Tuning a minibinder against a clostridial lipoprotein

The target was a periplasmic or secreted lipoprotein from Clostridia, or possibly one domain of it: MSPRLPRVTGKEVIAALKRAGFVVVRDKSGSHKFLSHPEDATRYATVAVHSGKNIPVGTLNEILRTARLTPEEFKKLL

The starting design was an 81-residue minibinder: AFEAYLEEFARRFEEALEEQPPEDGEDDDEREAAILRLFSALHDAALRALETSGEDPERALREFARFIDRIQRLYMEYLPD

Modelled complex:
Amino acid sequence: MSPRLPRVTGKEVIAALKRAGFVVVRDKSGSHKFLSHPEDATRYATVAVHSGKNIPVGTLNEILRTARLTPEEFKKLL
Amino acid sequence: AFEAYLEEFARRFEEALEEQPPEDGEDDDEREAAILRLFSALHDAALRALETSGEDPERALREFARFIDRIQRLYMEYLPD
């Protein structure tokens, strides 16, 4: 368990990503959201939404890597 | 070329998805985590290739975006519903 990343749900991650300027570009039946950043073509995210369940920390870490957000930037967006 | 390199990455991703059988009975979280680690690794490799590819950054960024779009579409088709 990483002390640098909070315990958050997929819904909370999506909200934080939207505050960082990401937009949902694809949605698979509400269960998976695919996001891109309109001002930076290298930034993407894929987020699984499982109601009431926190995203595993390792999964969150990979989401942030593809979004190119640091844990500190992410925490400010929660 | 950079474009051909990205096509090979996308093909490898598609093959990896096809080799993971769609099963209930295993922990879906572990399977999803493994796929995201693969996506993250391919995204990182593509970023490094982009940084070294060269001379037309606008075209390289378009091809990068096309690659990511393809990876996301492949993953969407893999997901059960």
């Amino acid at each position: 368990m990483s002390p640098r990343l909070p315990r958050v749900t997929g819904k909370e991650v999506i909200a934080a990503l939207k505050r960082a300027g990401f937009v949902v570009v694809r949605d698979k039946s509400g269960s998976h959201k695919f996001l891109s950043h309109p001002e930076d073509a290298t930034r993407y995210a894929t987020v699984a939404v499982h109601s009431g369940k926190n995203i595993p920390v390792g999964t969150l870490n990979e989401i942030l890597r593809t979004a190119r957000l640091t844990p500190e930037e992410f925490k400010k967006l929660l | 070329a950079f474009e051909a390199y990205l096509e090979e990455f996308a093909r490898r991703f598609e093959e990896a998805l096809e080799e993971q059988p769609p099963e209930d009975g295993e922990d879906d979280d572990e399977r999803e985590a493994a796929i995201l680690r693969l996506f993250s690794a391919l995204h990182d490799a593509a970023l490094r290739a982009l940084e070294t590819s060269g001379e037309d950054p606008e075209r390289a960024l378009r091809e990068f975006a096309r690659f990511i779009d393809r990876i996301q579409r492949l993953y969407m088709e893999y997901l059960p519903d």

The site on the target had two sides. Its strands presented the basic R26 and K28 along with H32, F34, Y44 and T46. A helical stretch presented G58, T59, E62, R65 and T66, while T42, K53 and R68 lay in loops. The binder mostly met the helical side with helix 2, and the strands with helix 3 and the loop after it.

All structures and binding effects here were predicted from computer models, not measured. Each mutant was built on the best design so far, called the parent.

Let's talk about A33L with E77A. The binder's A33, in helix 2, only grazed target T59, and E77, in helix 3, only grazed target K28. The pair was predicted to help binding, and both changes were kept. L33 settled against target G58, while A77 had no lasting contact. Glycine leaves room on a helix surface that leucine may have filled, though neither change was tried alone.

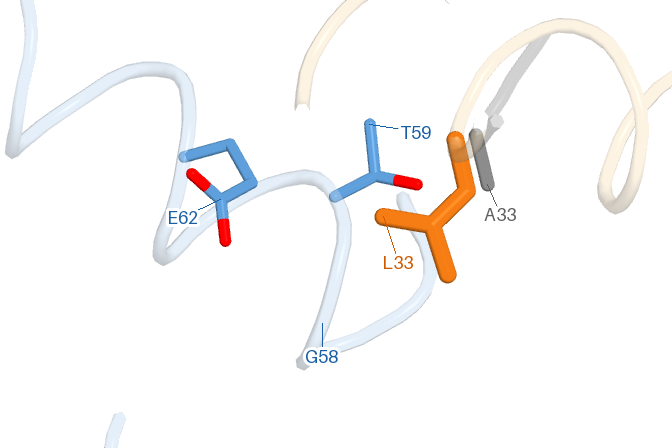
A33L near target G58, T59 and E62, with the old side chain in gray, the new one in orange and target residues in blue. The close-ups each come from a single predicted structure, whose polar contacts are dashed; only those that persist from model to model count as bonds in the text.

Next came F39L and M76F. In helix 2, F39 had brushed target T46. In helix 3, M76 had rested on target R26, K28 and F34, with a backbone hydrogen bond to K28. When the pair was modeled, the complex was greatly stabilized, and this mutant became the parent. F76 kept methionine's partners, and L39 lightly touched target Y44 and T66. Elsewhere, binder L36, L47 and Q72 picked up target E62, R68 and Y44, respectively. A rigid ring may fit better between an aromatic neighbor and two long basic side chains, or the smaller leucine may have let the helices settle.

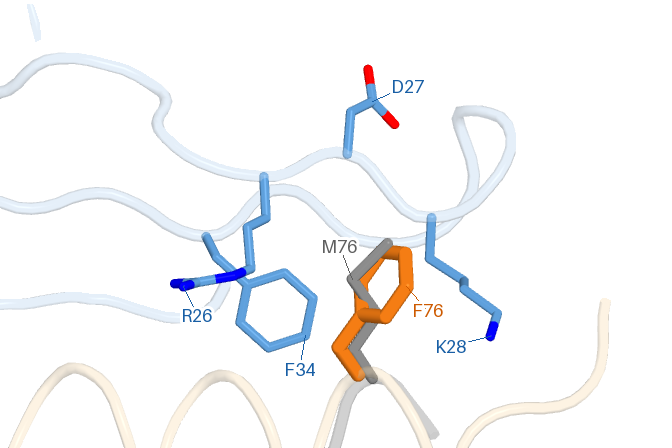
M76F beside target R26, D27, K28 and F34.

E32F and L47I both altered helix 2, where E32 had leaned on target T59, and L47 on target T42 and R68. Against the parent, the mutant ranked far lower for predicted binding and was dropped. F32 spread across target H32, T46, V47, A48 and T59, but I47 reached only T42. Binder Q72 traded its hydrogen bond to the backbone of target L35 for one to R26, and binder Y75 left target F34. The new ring may have won its contacts at the expense of helix 3.

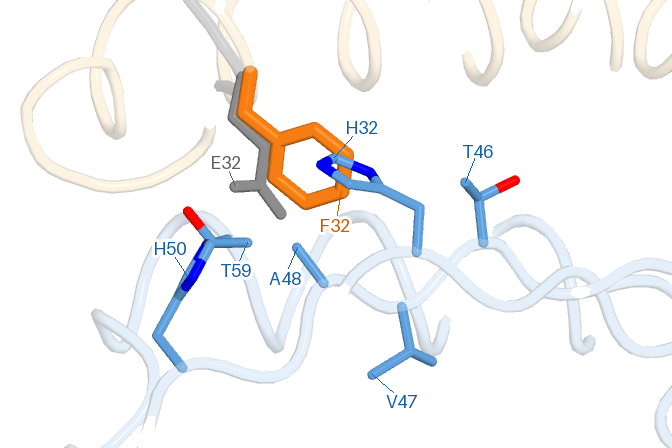
E32F among target H32, T46, V47, A48 and T59.

E32F was then paired with Q72S. Binder E32 had touched target T59, while Q72, in helix 3, had lain against target F34 and Y44 and bonded to the L35 backbone. Predicted affinity went sharply down, so the parent stayed. F32 made the same broad contacts, and S72 kept target F34 and hydrogen-bonded to R26. Binder Y75 and L79 both came off F34. Serine was probably too short to reach the backbone that glutamine had held.

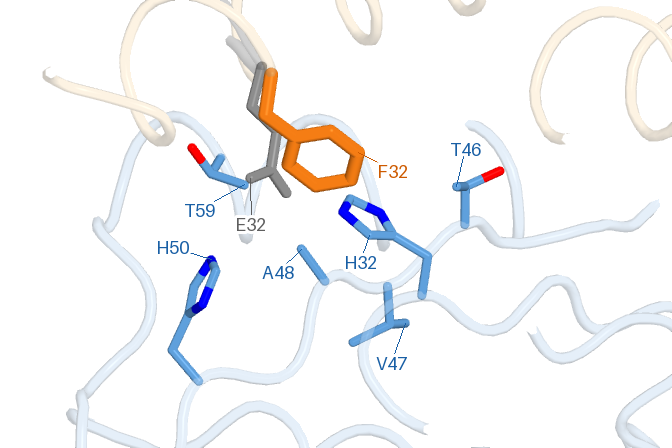
E32F with target H32, T46, A48, H50 and T59.

Another mutant combined E51R with Q72S. In helix 2, E51 had no regular partner, whereas Q72 had engaged target F34, L35 and Y44. Computed affinity after these changes was reduced, and neither was kept. S72 again bonded to target R26, and binder Y75 and L79 again lost F34. R51 sat near target R68, so repulsion between positive charges may have added to the cost of shortening glutamine.

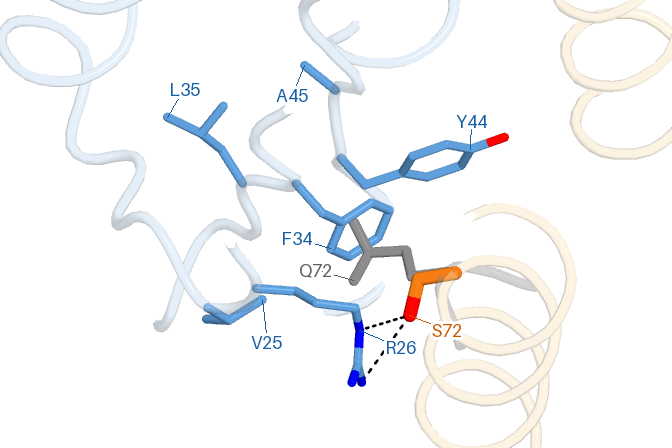
Q72S near target R26, F34, L35 and Y44.

I68M and Y75H both fell in helix 3, where I68 had contacted target Y44, and Y75 had covered target F34 and T46. This mutant lost much of its predicted affinity and was set aside. M68 still met Y44, and H75 hydrogen-bonded to T46 but no longer reached F34. The salt bridge from binder R37 to target E62 also disappeared. A new hydrogen bond may have been poor compensation for tyrosine's larger aromatic surface.

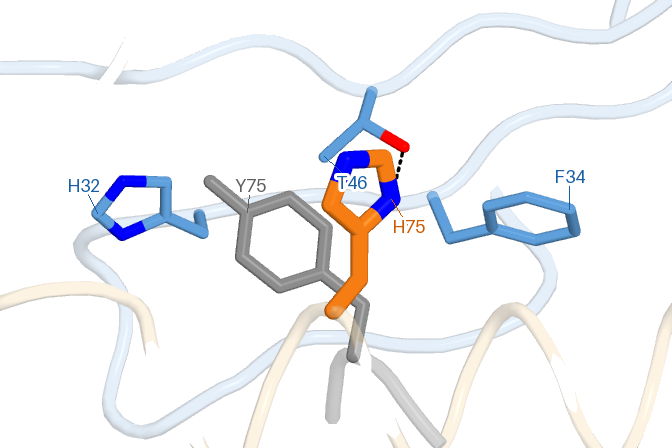
Y75H beside target H32, F34 and T46.

Now consider E32F with Y75H, replacing the glutamate on target T59 and the tyrosine on target F34 and T46. The combination was predicted to hurt binding badly, and the parent stood. The mutant could not be placed reliably on the target, so there were no contacts to explain the result.

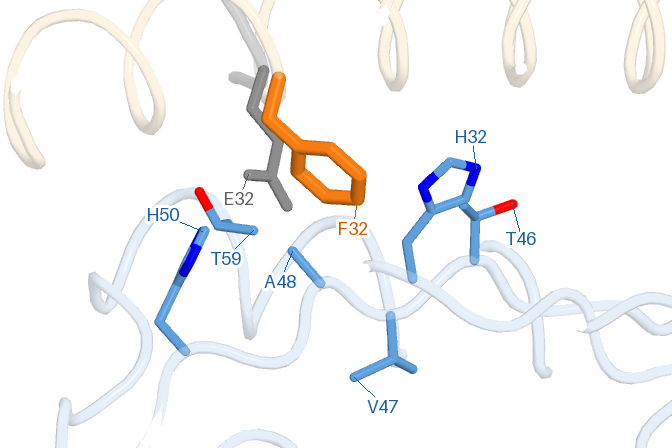
E32F shown with target H32, T46, V47, A48 and T59.

L36E and L79D each swapped a leucine for an acid. L36, in helix 2, had rested on target E62. L79, in the end loop, had nestled against target K28, H32 and F34, its backbone bonding to K28. When these were modeled, the complex was strongly destabilized, and both were discarded. No dependable arrangement emerged, but an acid facing E62 could be repelled, and aspartate is an unlikely substitute for leucine against aromatic rings.

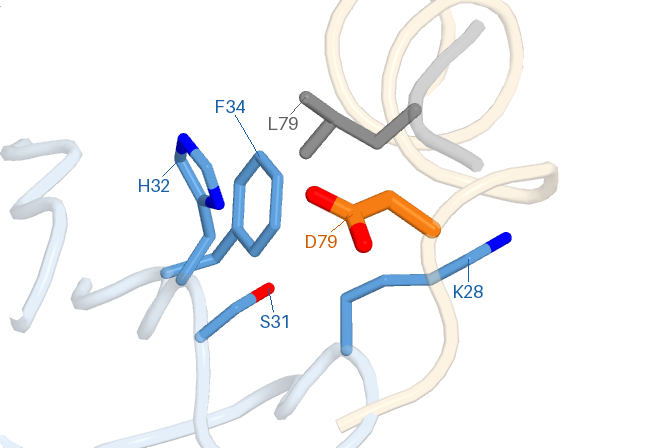
L79D near target K28, H32 and F34, with the mutant laid onto the parent's pose.

R37E and L47E put two acids in helix 2. R37 had formed a salt bridge with target E62, and L47 had touched target T42 and R68. Compared with the parent, this mutant ranked far lower for predicted binding and went no further. E47 made a salt bridge to R68 but lost T42, while E37 faced the like charge of E62. Binder Q72 also lost target L35 and Y44. The new charge pair apparently could not offset the repulsion and lost packing.

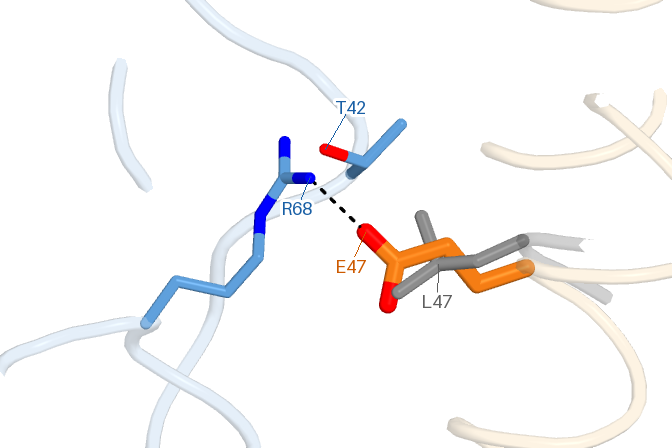
L47E beside target T42 and R68.

R73K and F76Y were chemically modest changes in helix 3. R73 had lain against target R26 despite their shared charge, and F76 against target R26, K28 and F34. The affinity prediction fell steeply, leaving the parent in place. K73 made no steady contact, Y76 touched only K28, and binder H43 and L47 both lost target R68. Since methionine and phenylalanine had both fitted at position 76, tyrosine's hydroxyl may have been hard to accommodate, though losing the arginine could also have mattered.

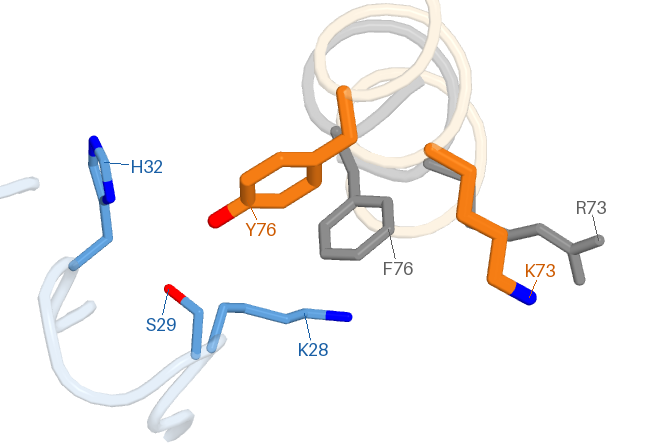
F76Y and R73K with target K28, S29 and H32, the parent laid onto the mutant's pose.

H43V came with Y75H. In helix 2, H43 had hydrogen-bonded to the backbone of target T42 and contacted Y44, T66 and R68, while Y75 had sat on target F34 and T46. Expected affinity after the changes was greatly reduced, and they were not kept. The binder shifted on the target, with V43 retaining only Y44 and H75 just skimming target H32. Valine's side chain cannot hydrogen-bond, and weakening both helices' contacts probably let the binder slide.

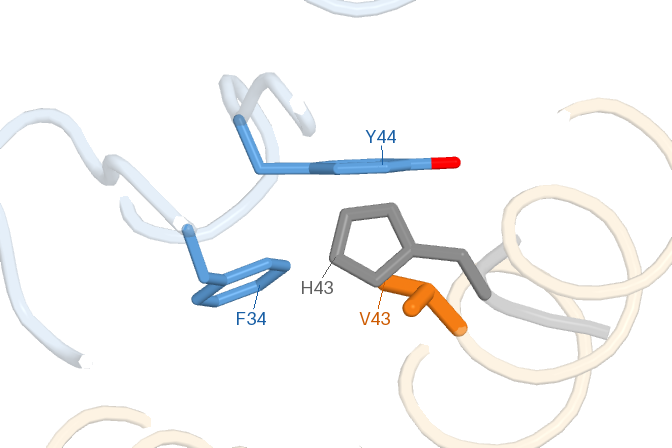
H43V near target F34 and Y44, with the parent laid onto the mutant's pose.

L33I was tried with Y75G. In the parent, L33 only brushed target G58, T59 and E62, while Y75 pressed on target F34 and T46. The mutant lost a great deal of predicted affinity and was dropped. I33 grazed T59, G75 had no stable contact, and binder D29 lost its salt bridge to target K53. Glycine seemed the likelier cause, since it removes the whole ring and tends to loosen helices.

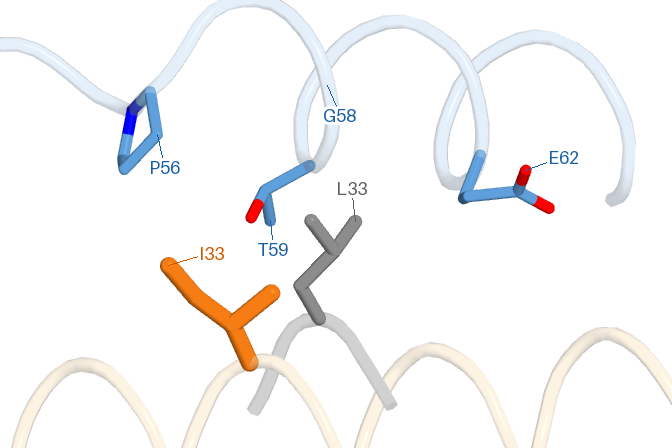
L33I near target P56, G58, T59 and E62.

Let's turn to Q72M with Y75Q. These neighbors on helix 3 had shared target F34, with Q72 also holding L35 and Y44, and Y75 holding T46. The pair was predicted to harm binding severely, so the parent remained. Modeling gave no trustworthy binding position. Plausibly, methionine could not replace glutamine's hydrogen bond, nor glutamine the flat face of tyrosine.

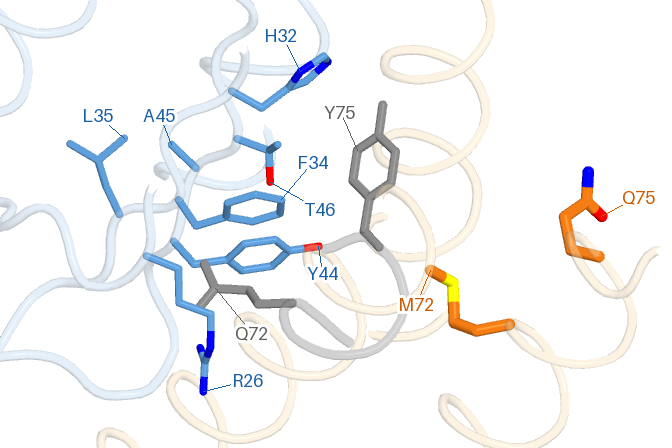
Q72M and Y75Q near target F34, L35, Y44 and T46, with the mutant laid onto the parent's pose.

R37N and F64H changed the helix 2 arginine paired with target E62 and the helix 3 phenylalanine resting on target T42. In the model, the complex was heavily destabilized, and neither change was adopted. The binder's placement was too uncertain to read contacts from. Asparagine lacks the charge for a salt bridge and histidine is more polar than phenylalanine, so either could have contributed.

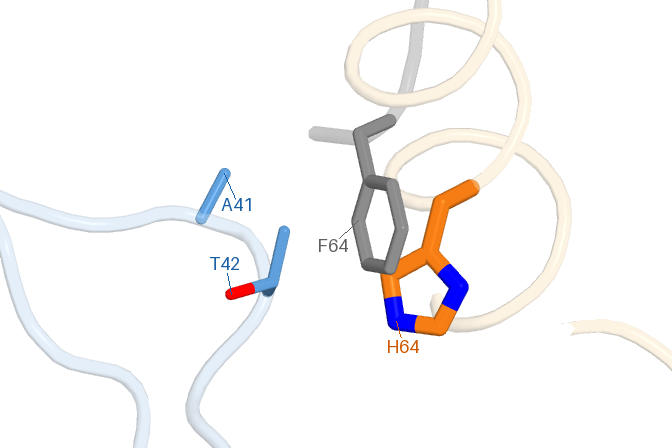
F64H beside target A41 and T42.

S40E and L47W enlarged two helix 2 residues. S40 had hydrogen-bonded to both the side chain and backbone of target E62, and L47 had leaned on target T42 and R68. Set against the parent, the mutant ranked far lower for predicted binding and was rejected. Its position on the target was unresolved. Glutamate may have crowded and repelled E62, and tryptophan may have been too bulky.

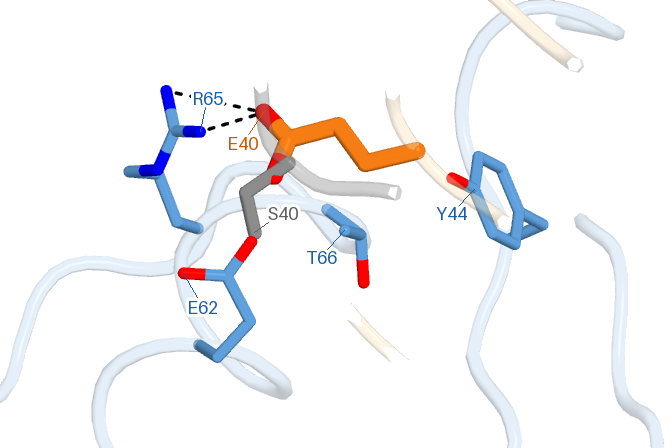
S40E among target Y44, E62, R65 and T66.

I68R and R73Y altered helix 3, where I68 had touched target Y44 and R73 had touched target R26. Predicted affinity dropped sharply, and the parent was retained. The binder's new R68 kept Y44 and hydrogen-bonded to the backbone of target A41, but Y73 scarcely reached R26. Binder H43 and L47 lost the target's own R68, and H43 also lost T66, suggesting that the changes unsettled helix 2.

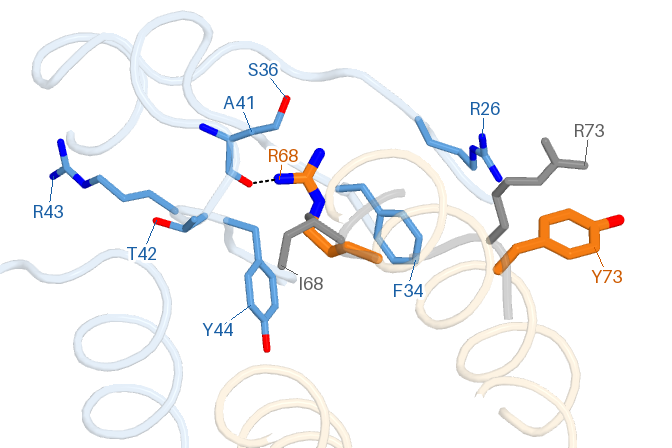
I68R and R73Y with target R26, F34, A41, T42 and Y44.

The best design overall carried A33L, F39L, M76F and E77A, and was predicted to bind far better than the start: AFEAYLEEFARRFEEALEEQPPEDGEDDDERELAILRLLSALHDAALRALETSGEDPERALREFARFIDRIQRLYFAYLPD

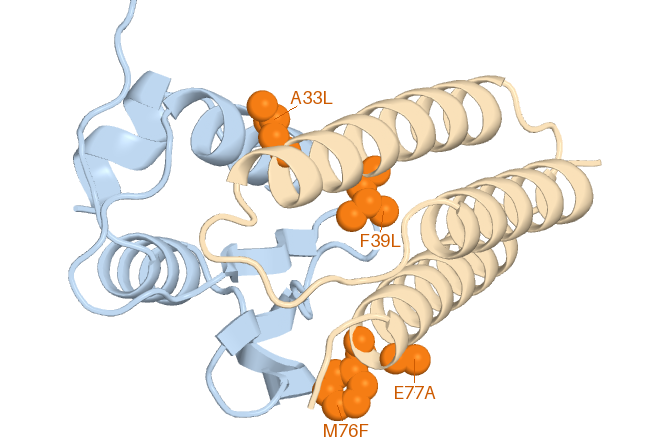
The whole final complex, with the target in pale blue, the binder in pale orange and side chains that differ from the start as orange spheres.

Because the changes came in pairs, lessons about single positions remain inferences. On the target's strands, the predictions favored nonpolar and aromatic packing around F34, supplied by binder Y75, F76 and L79. They also favored glutamine at binder position 72, long and polar enough to reach the backbone of target L35. Binder F64 and I68 covered target T42 and Y44, while binder D69 and D81 formed salt bridges with target R26 and K28.

On the helical side, the predictions favored surrounding target E62 with a nonpolar L36, a positive R37 and a small, hydrogen-bonding S40. Binder H43 and L47 spanned target T42 and R68, and binder D29 and D44 paired with target K53 and R65.

The predictions disfavored mutants that put acids near target E62, shrank binder H43, Q72 or Y75, or placed phenylalanine at binder position 32 or tyrosine at 76. Several of these made attractive new contacts while losing established ones. The favored design added nonpolar bulk at positions 33 and 76 while keeping both helices seated on the target.